# Fitting a nanobody to a Casjensviridae transcriptional regulator

An arginine on one helix of this Casjensviridae transcriptional regulator meets the starting nanobody's framework and its CDR3 loop at once. Nearby lie a small hydrophobic patch and an acidic tail.

The target, possibly one domain of the protein: MRRDLTLDSLDSADARVRYLLRRIALMLDPPYGRLNAICEKYNWHETTVSRWQRLGCVPRDKASILHKDFNREIGFNLEDLVGDDIAE

The starting nanobody: QVQLQESGGGLVQAGGSLRLSCAASGITLSNYMVAWYRQTPGKQRERIAIIRRSGRIMYVDSVKGRFTISRDDAKNTMYLQMNSLIPEDTAVYYCNLARLTYSDVDEFWGRGTQVTVSS

Here is the predicted structure of the unmutated complex.
């Protein structure tokens, strides 16, 4: 499994979520990487992804969608997107 | 109906202290992550402190060591203790509640309270 090495260098769950959403946005909308390009792809409300970016966490079903579609290119675990607000 | 009531803001001299409170009604505070944000004119609202549902607490570097976020679930109230205030802390402070559901985000904001730190 090829993991993106940048993820291991980030020192918080928030930073990993923000990094991954930025990477996905850049893949969908080069060279700008607008976060709402993700919303456009999935027909989500235009502020949805920026809200996740601010909160540093992604709802699990949405994180699963992004993981399925982008894990091959970026190499991350589902939990890297779900972030630090999962009930444990 | 959910309401968040901030209090405790005002004018304070540099080096002083303030304690902000945010009382919640219409919801149970312990079900949410709680945070304080602040905003200066012309800038985006910045999250400065958060207590995650896991209990993990995080601060931005500019307030670390000076500010303390806390919650009292029995009183359904969250707090921000602000010590060693500097003029750069002047802003409108907002309390925020958020939780992830399986598919979405449930989020509420207070109306804000002004904090002004004079030199």
């Amino acid at each position: 499994m090829r993991r993106d090495l940048t993820l291991d260098s980030l020192d918080s769950a928030d930073a990993r979520v923000r990094y991954l959403l930025r990477r996905i946005a850049l893949m969908l909308d080069p060279p700008y990487g607008r976060l709402n390009a993700i919303c456009e792809k999935y027909n989500w409300h235009e502020t949805t992804v920026s809200r996740w970016q601010r909160l540093g966490c992604v709802p699990r079903d949405k994180a699963s969608i992004l993981h399925k579609d982008f894990n091959r290119e970026i190499g991350f675990n589902l939990e890297d997107l779900v972030g630090d607000d999962i009930a444990e | 109906q959910v309401q968040l009531q901030e209090s405790g803001g005002g004018l304070v001299q540099a080096g002083g202290s303030l304690r902000l409170s945010c009382a919640a009604s219409g919801i149970t505070l312990s079900n949410y992550m709680v945070a304080w944000y602040r905003q200066t004119p012309g800038k985006q609202r910045e999250r400065i402190a958060i207590i995650r549902r896991s209990g993990r607490i995080m601060y931005v570097d500019s307030v670390k060591g000076r500010f303390t976020i806390s919650r009292d679930d029995a009183k359904n109230t969250m707090y921000l203790q602000m010590n060693s205030l500097i003029p750069e802390d002047t802003a409108v402070y907002y309390c925020n509640l958020a939780r992830l559901t399986y598919s979405d985000v449930d989020e509420f904001w207070g109306r804000g309270t002004q904090v002004t730190v004079s030199s």

Structures and binding changes here all come from computer prediction, not measurement. Numbering runs sequentially along each chain rather than following an antibody scheme. Each variant is built on, and compared with, the best design so far, initially the starting nanobody.

## 1. T101Q and E107D

Problem: What do T101Q and E107D do in CDR3?

Solution: Predicted affinity is far lower. Binder T101 only grazed target P59, while E107 formed salt bridges with target R51 and R54. No reliable pose emerges, leaving the cause unclear.

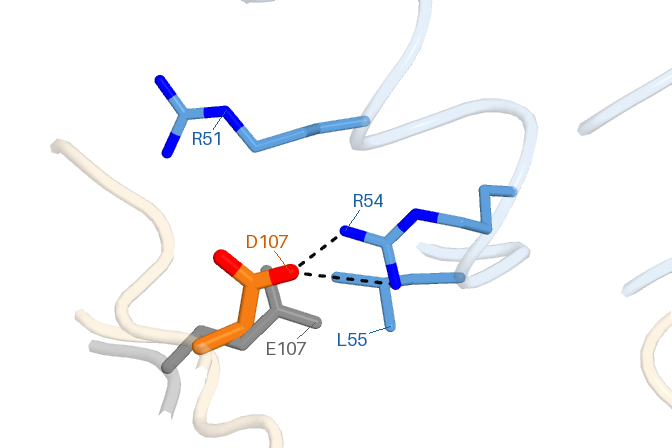
E107D by target R51, R54 and L55, with the old side chain gray, the new orange and the target blue. Here and below, any dashes link polar atoms that lie close in one sampled model; the description keeps to bonds found in a majority of the models.

## 2. R56I and S103L

Problem: How does the nanobody take R56I in CDR2 with S103L in CDR3?

Solution: The modelled interaction gets weaker. Binder L103 keeps the backbone hydrogen bond to target K62 and adds packing on D61. Uncharged I56, however, loses the salt bridge to target D84, the likelier cost.

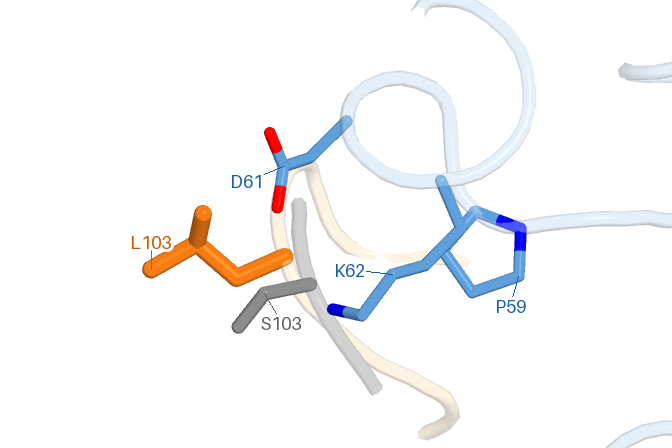
S103L near target P59, D61 and K62.

## 3. Y102P and S103N

Problem: What follows from Y102P and S103N?

Solution: The variant is predicted to bind more weakly. Binder Y102 lay against target R60 and D61, bonding backbone to backbone. Proline, which has no amide hydrogen, loses that pairing. Hydrogen bonds from P102 and N103 to target K62 apparently cannot compensate.

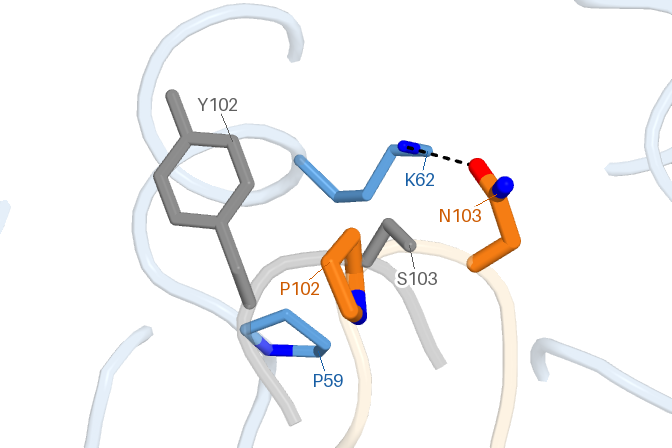
Y102P and S103N near target P59 and K62, the old binder overlaid on the new pose.

## 4. T101V and D104Y

Problem: What about T101V with D104Y in CDR3?

Solution: Predicted affinity drops. Both positions merely brush target P59 before and after, and binder R53 gains a salt bridge to target D85, so the contacts leave this unexplained.

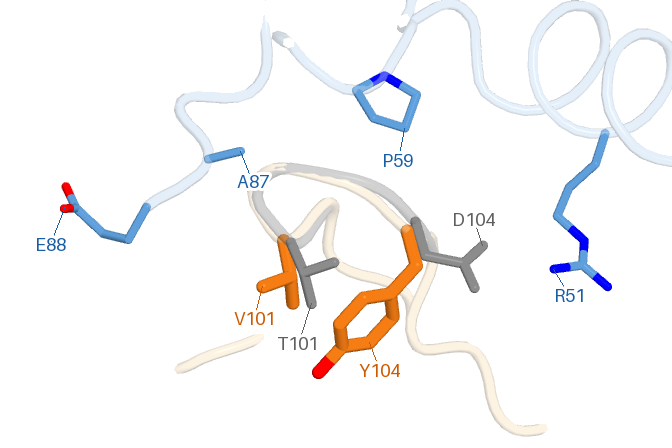
T101V and D104Y among target R51, P59, A87 and E88.

## 5. Y102G and E107S

Problem: What happens with the smaller residues of Y102G and E107S?

Solution: The modelled interaction gets much weaker, with no dependable pose. Gone are the ring that rested on target R60 and D61 and the charge that paired with R51 and R54. Either loss could matter.

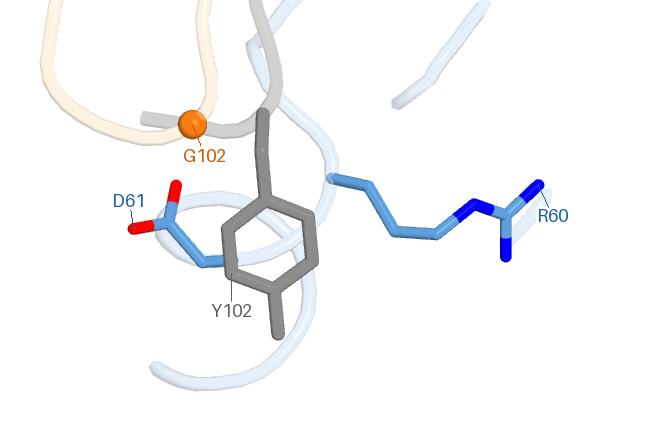
Y102G beside target R60 and D61.

## 6. Y102Q and E107D

Problem: How do Y102Q and E107D fare together?

Solution: Binding is predicted to weaken. Binder D107 still bridges to target R51 and R54, but Q102 loses tyrosine's packing and backbone bonds with target R60 and D61. Perhaps the ring holds the loop in position.

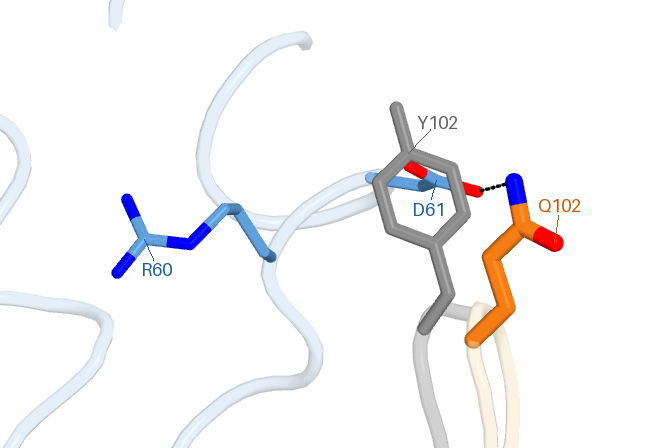
Y102Q beside target R60 and D61.

## 7. R56Y and E107G

Problem: What is the effect of R56Y with E107G?

Solution: Predicted affinity falls sharply, and the model cannot place the nanobody confidently. The changes remove charged partners for target D84, R51 and R54, plausibly undermining both sides of the interface.

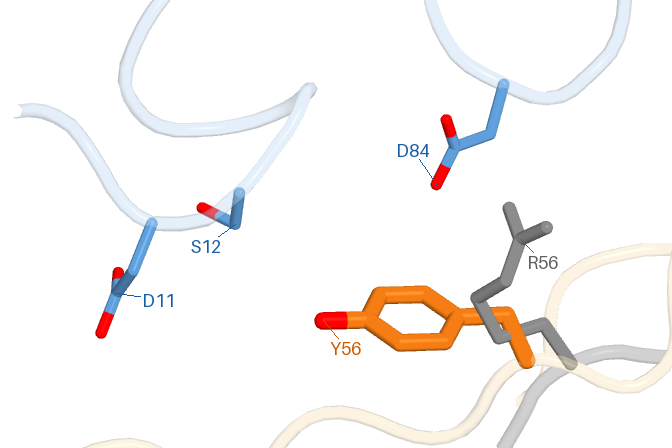
R56Y near target D11, S12 and D84.

## 8. R52P

Problem: What does R52P do alone in CDR2?

Solution: The nanobody is predicted to bind more weakly. Binder R52 made a salt bridge with target D14 and a hydrogen bond to the L55 backbone. Proline makes neither, and binder R56 also loses its bridge to target D84.

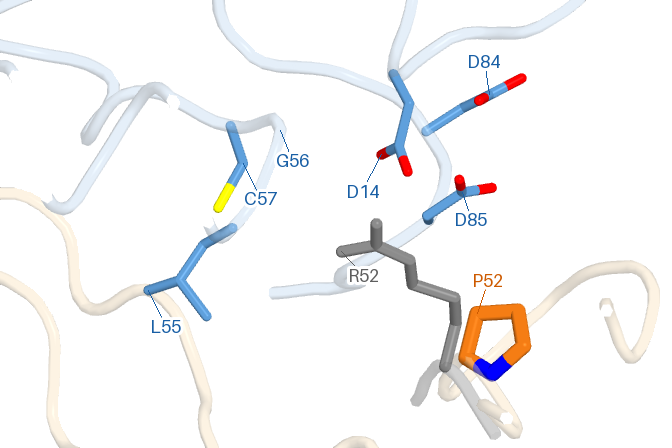
R52P among target D14, L55, D84 and D85.

## 9. R52K and L100P

Problem: How about R52K in CDR2 with L100P in CDR3?

Solution: Predicted affinity is about unchanged, and neither change is kept. Binder K52 preserves arginine's bonds to target D14 and L55. Where L100 covered target C57, V58 and P59, proline packs only against C57. Gains elsewhere, including binder D104 bridging to target R51, may offset the losses.

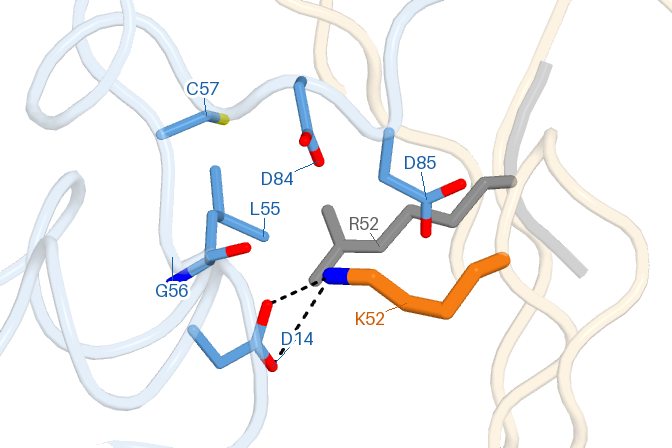
R52K among target D14, L55, D84 and D85.

## 10. S54V and L100V

Problem: What comes of S54V in CDR2 and L100V in CDR3?

Solution: The modelled interaction gets stronger, and both changes carry forward. Binder V54 packs against target D84, which serine hardly reached, and its backbone bonds to D85. V100 retains the C57–P59 patch, adds target I86 and pairs backbones with A87. Binder R52 also gains a bridge to target D85. Together, the valines seem to draw in the tail.

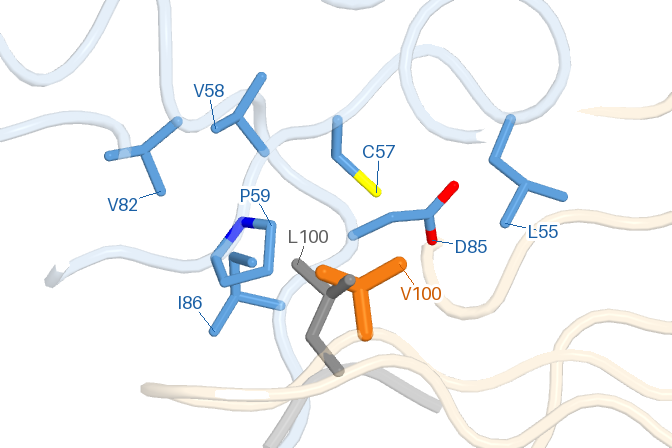
L100V among target C57, V58, P59 and I86.

## 11. T101Q and E107D

Problem: What do T101Q and E107D do with those valines present?

Solution: The variant is predicted to bind more tightly and becomes the best design so far. Binder Q101 packs on target A87, which threonine only skimmed. D107 keeps the bridges to target R51 and R54 and now also packs against R51. This same pair fared badly in variant 1, so its effect depends on the valine background, perhaps through the better-held tail.

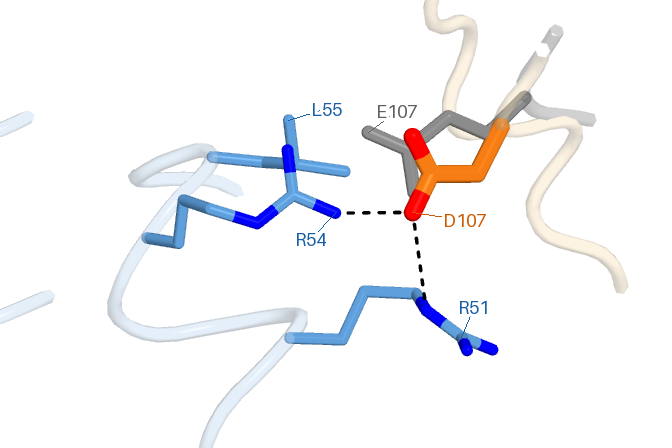
E107D by target R51, R54 and L55.

## 12. N96P and Y102N

Problem: How does CDR3 respond to N96P and Y102N?

Solution: Predicted affinity is much lower, and no trustworthy pose results. Binder N96 scarcely met target R54, but proline could distort the loop's base. Y102N also removes the ring from target R60 and D61.

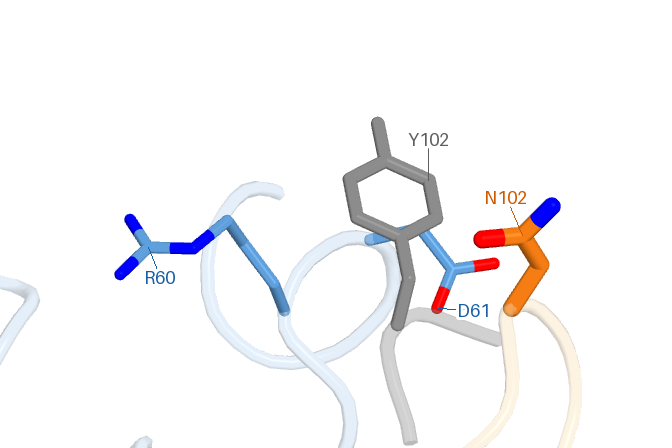
Y102N beside target R60 and D61.

## 13. N96V

Problem: What does N96V do by itself?

Solution: The modelled interaction weakens greatly. Binder V96 makes only glancing contact with target L55, yet the pose shifts. Framework Y37 loses its hydrogen bond to target R54, and binder R45 comes near that like charge. N96 may matter by supporting the loop's shape.

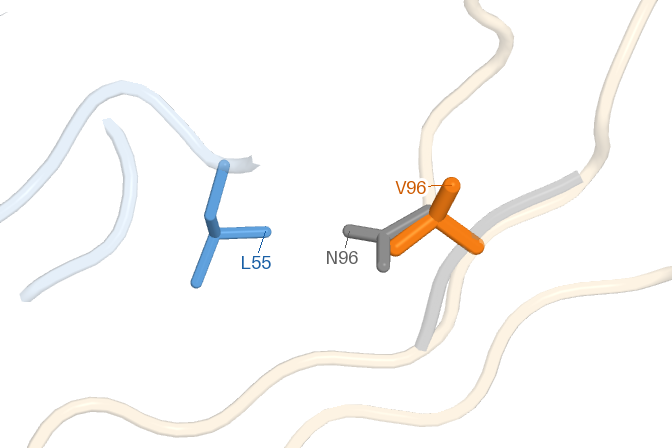
N96V near target L55, the old binder overlaid on the new pose.

## 14. R52L

Problem: What happens when R52L makes this CDR2 position hydrophobic?

Solution: The design is predicted to bind far more weakly. Leucine still packs on target D85, but loses the salt bridges to D14 and D85 and the bond to the L55 backbone. Relieving possible repulsion from target R18 seems poor compensation.

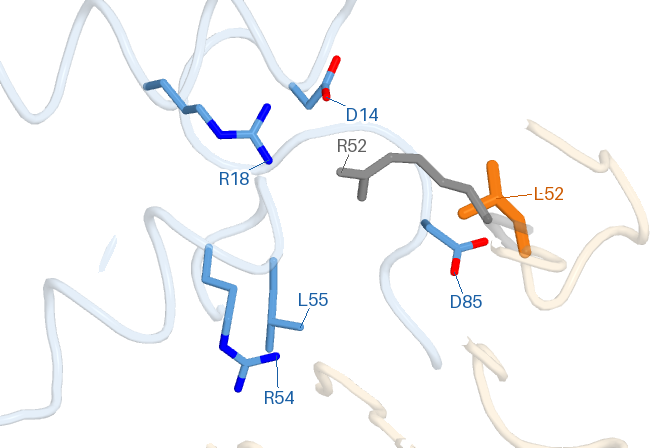
R52L among target D14, R18, L55 and D85.

## 15. V100P and S103T

Problem: What results from V100P with S103T?

Solution: Predicted affinity plunges, with no convincing pose. Proline cannot donate a backbone hydrogen bond, which may break binder V100's pairing with target A87, a contact absent when proline was tolerated in variant 9. Threonine's branching near target K62 could also contribute.

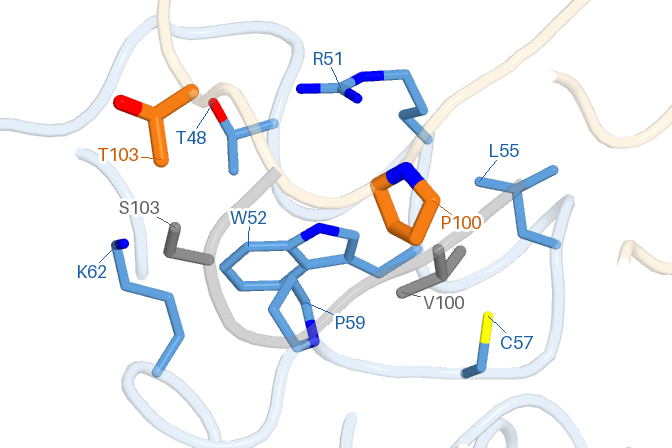
V100P and S103T near target L55, C57, P59 and K62.

## 16. S103D

Problem: How does adding a charge with S103D play out?

Solution: The modelled interaction gets weaker. Binder D103 loses serine's backbone hydrogen bond to target K62 and forms no salt bridge in return. Nearby target D61 may repel it.

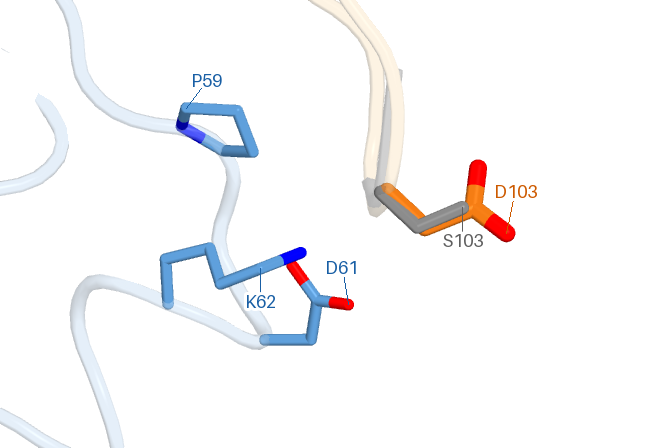
S103D near target P59, D61 and K62.

## 17. M58Q

Problem: What does M58Q do in CDR2?

Solution: Predicted affinity is higher, and the change is kept. Binder M58 hardly touched target D14, whereas glutamine's amide hydrogen-bonds to it, probably a better match for a carboxylate. Binder R53 and V100 also pick up packing on target I86, though V54 loses its bond to target D85.

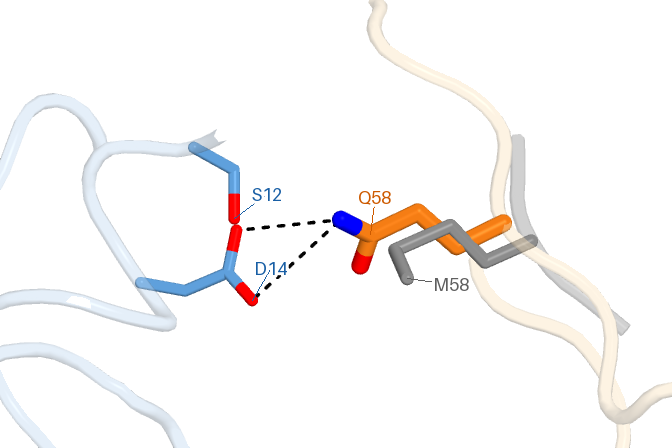
M58Q near target S12 and D14.

## 18. R53T and V100L

Problem: What about R53T in CDR2 with V100L in CDR3?

Solution: Binding is predicted to be far weaker, and the pose is unresolved. Binder R53 lay along target D85, I86 and A87, a span threonine probably cannot cover. Leucine fitted at position 100 originally but might now crowd the tail. The two effects cannot be separated.

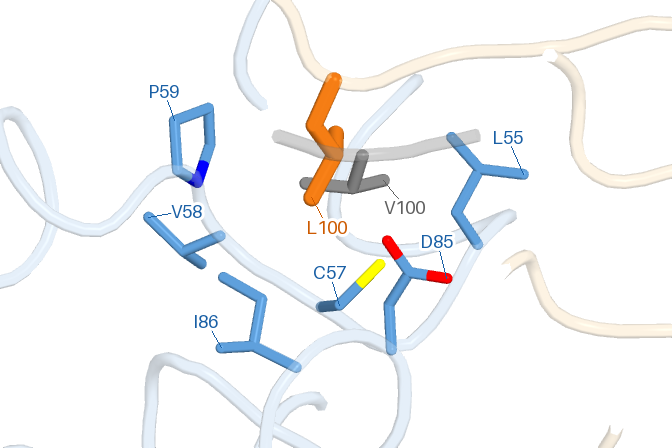
V100L among target C57, V58, P59 and I86.

## What this target wants

Variant 17 is the best overall. It carries S54V, M58Q, L100V, T101Q and E107D, and is predicted to bind far more tightly than the start, with a confidently modelled interface.

Its sequence: QVQLQESGGGLVQAGGSLRLSCAASGITLSNYMVAWYRQTPGKQRERIAIIRRVGRIQYVDSVKGRFTISRDDAKNTMYLQMNSLIPEDTAVYYCNLARVQYSDVDDFWGRGTQVTVSS

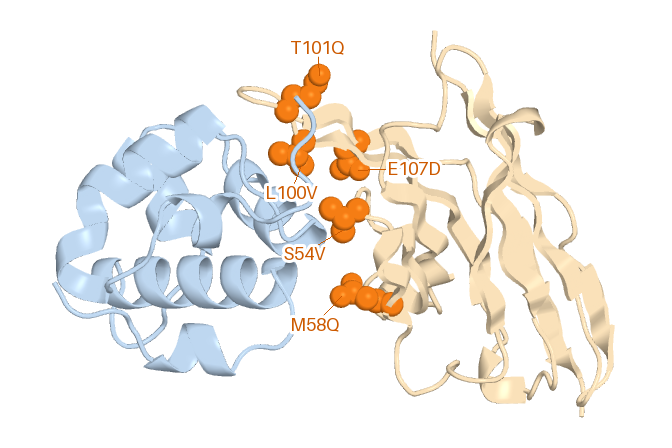
The final complex, target pale blue and nanobody pale orange, with changed side chains as orange spheres.

The predictions favor charge matching on both sides of the site. Target D14, D84 and D85 suit positive residues at binder positions 52 and 56, with glutamine at 58 adding a hydrogen bond. Target R51 and R54 suit an acid at binder 107, with framework Y37 also holding R54.

Between them, the models favor valine at binder 100, covering target C57–P59 and pairing with the A87 backbone. Binder R53, V54 and Q101 line the tail, while Y102 and S103 follow target R60–K62.

The predictions argue against removing the charges at binder 52, 56 or 107, replacing Y102, or putting an acid at 103, though the evidence for 56, 102 and 107 comes only from paired changes. They also favor leaving binder N96 alone, however little of the target it touches.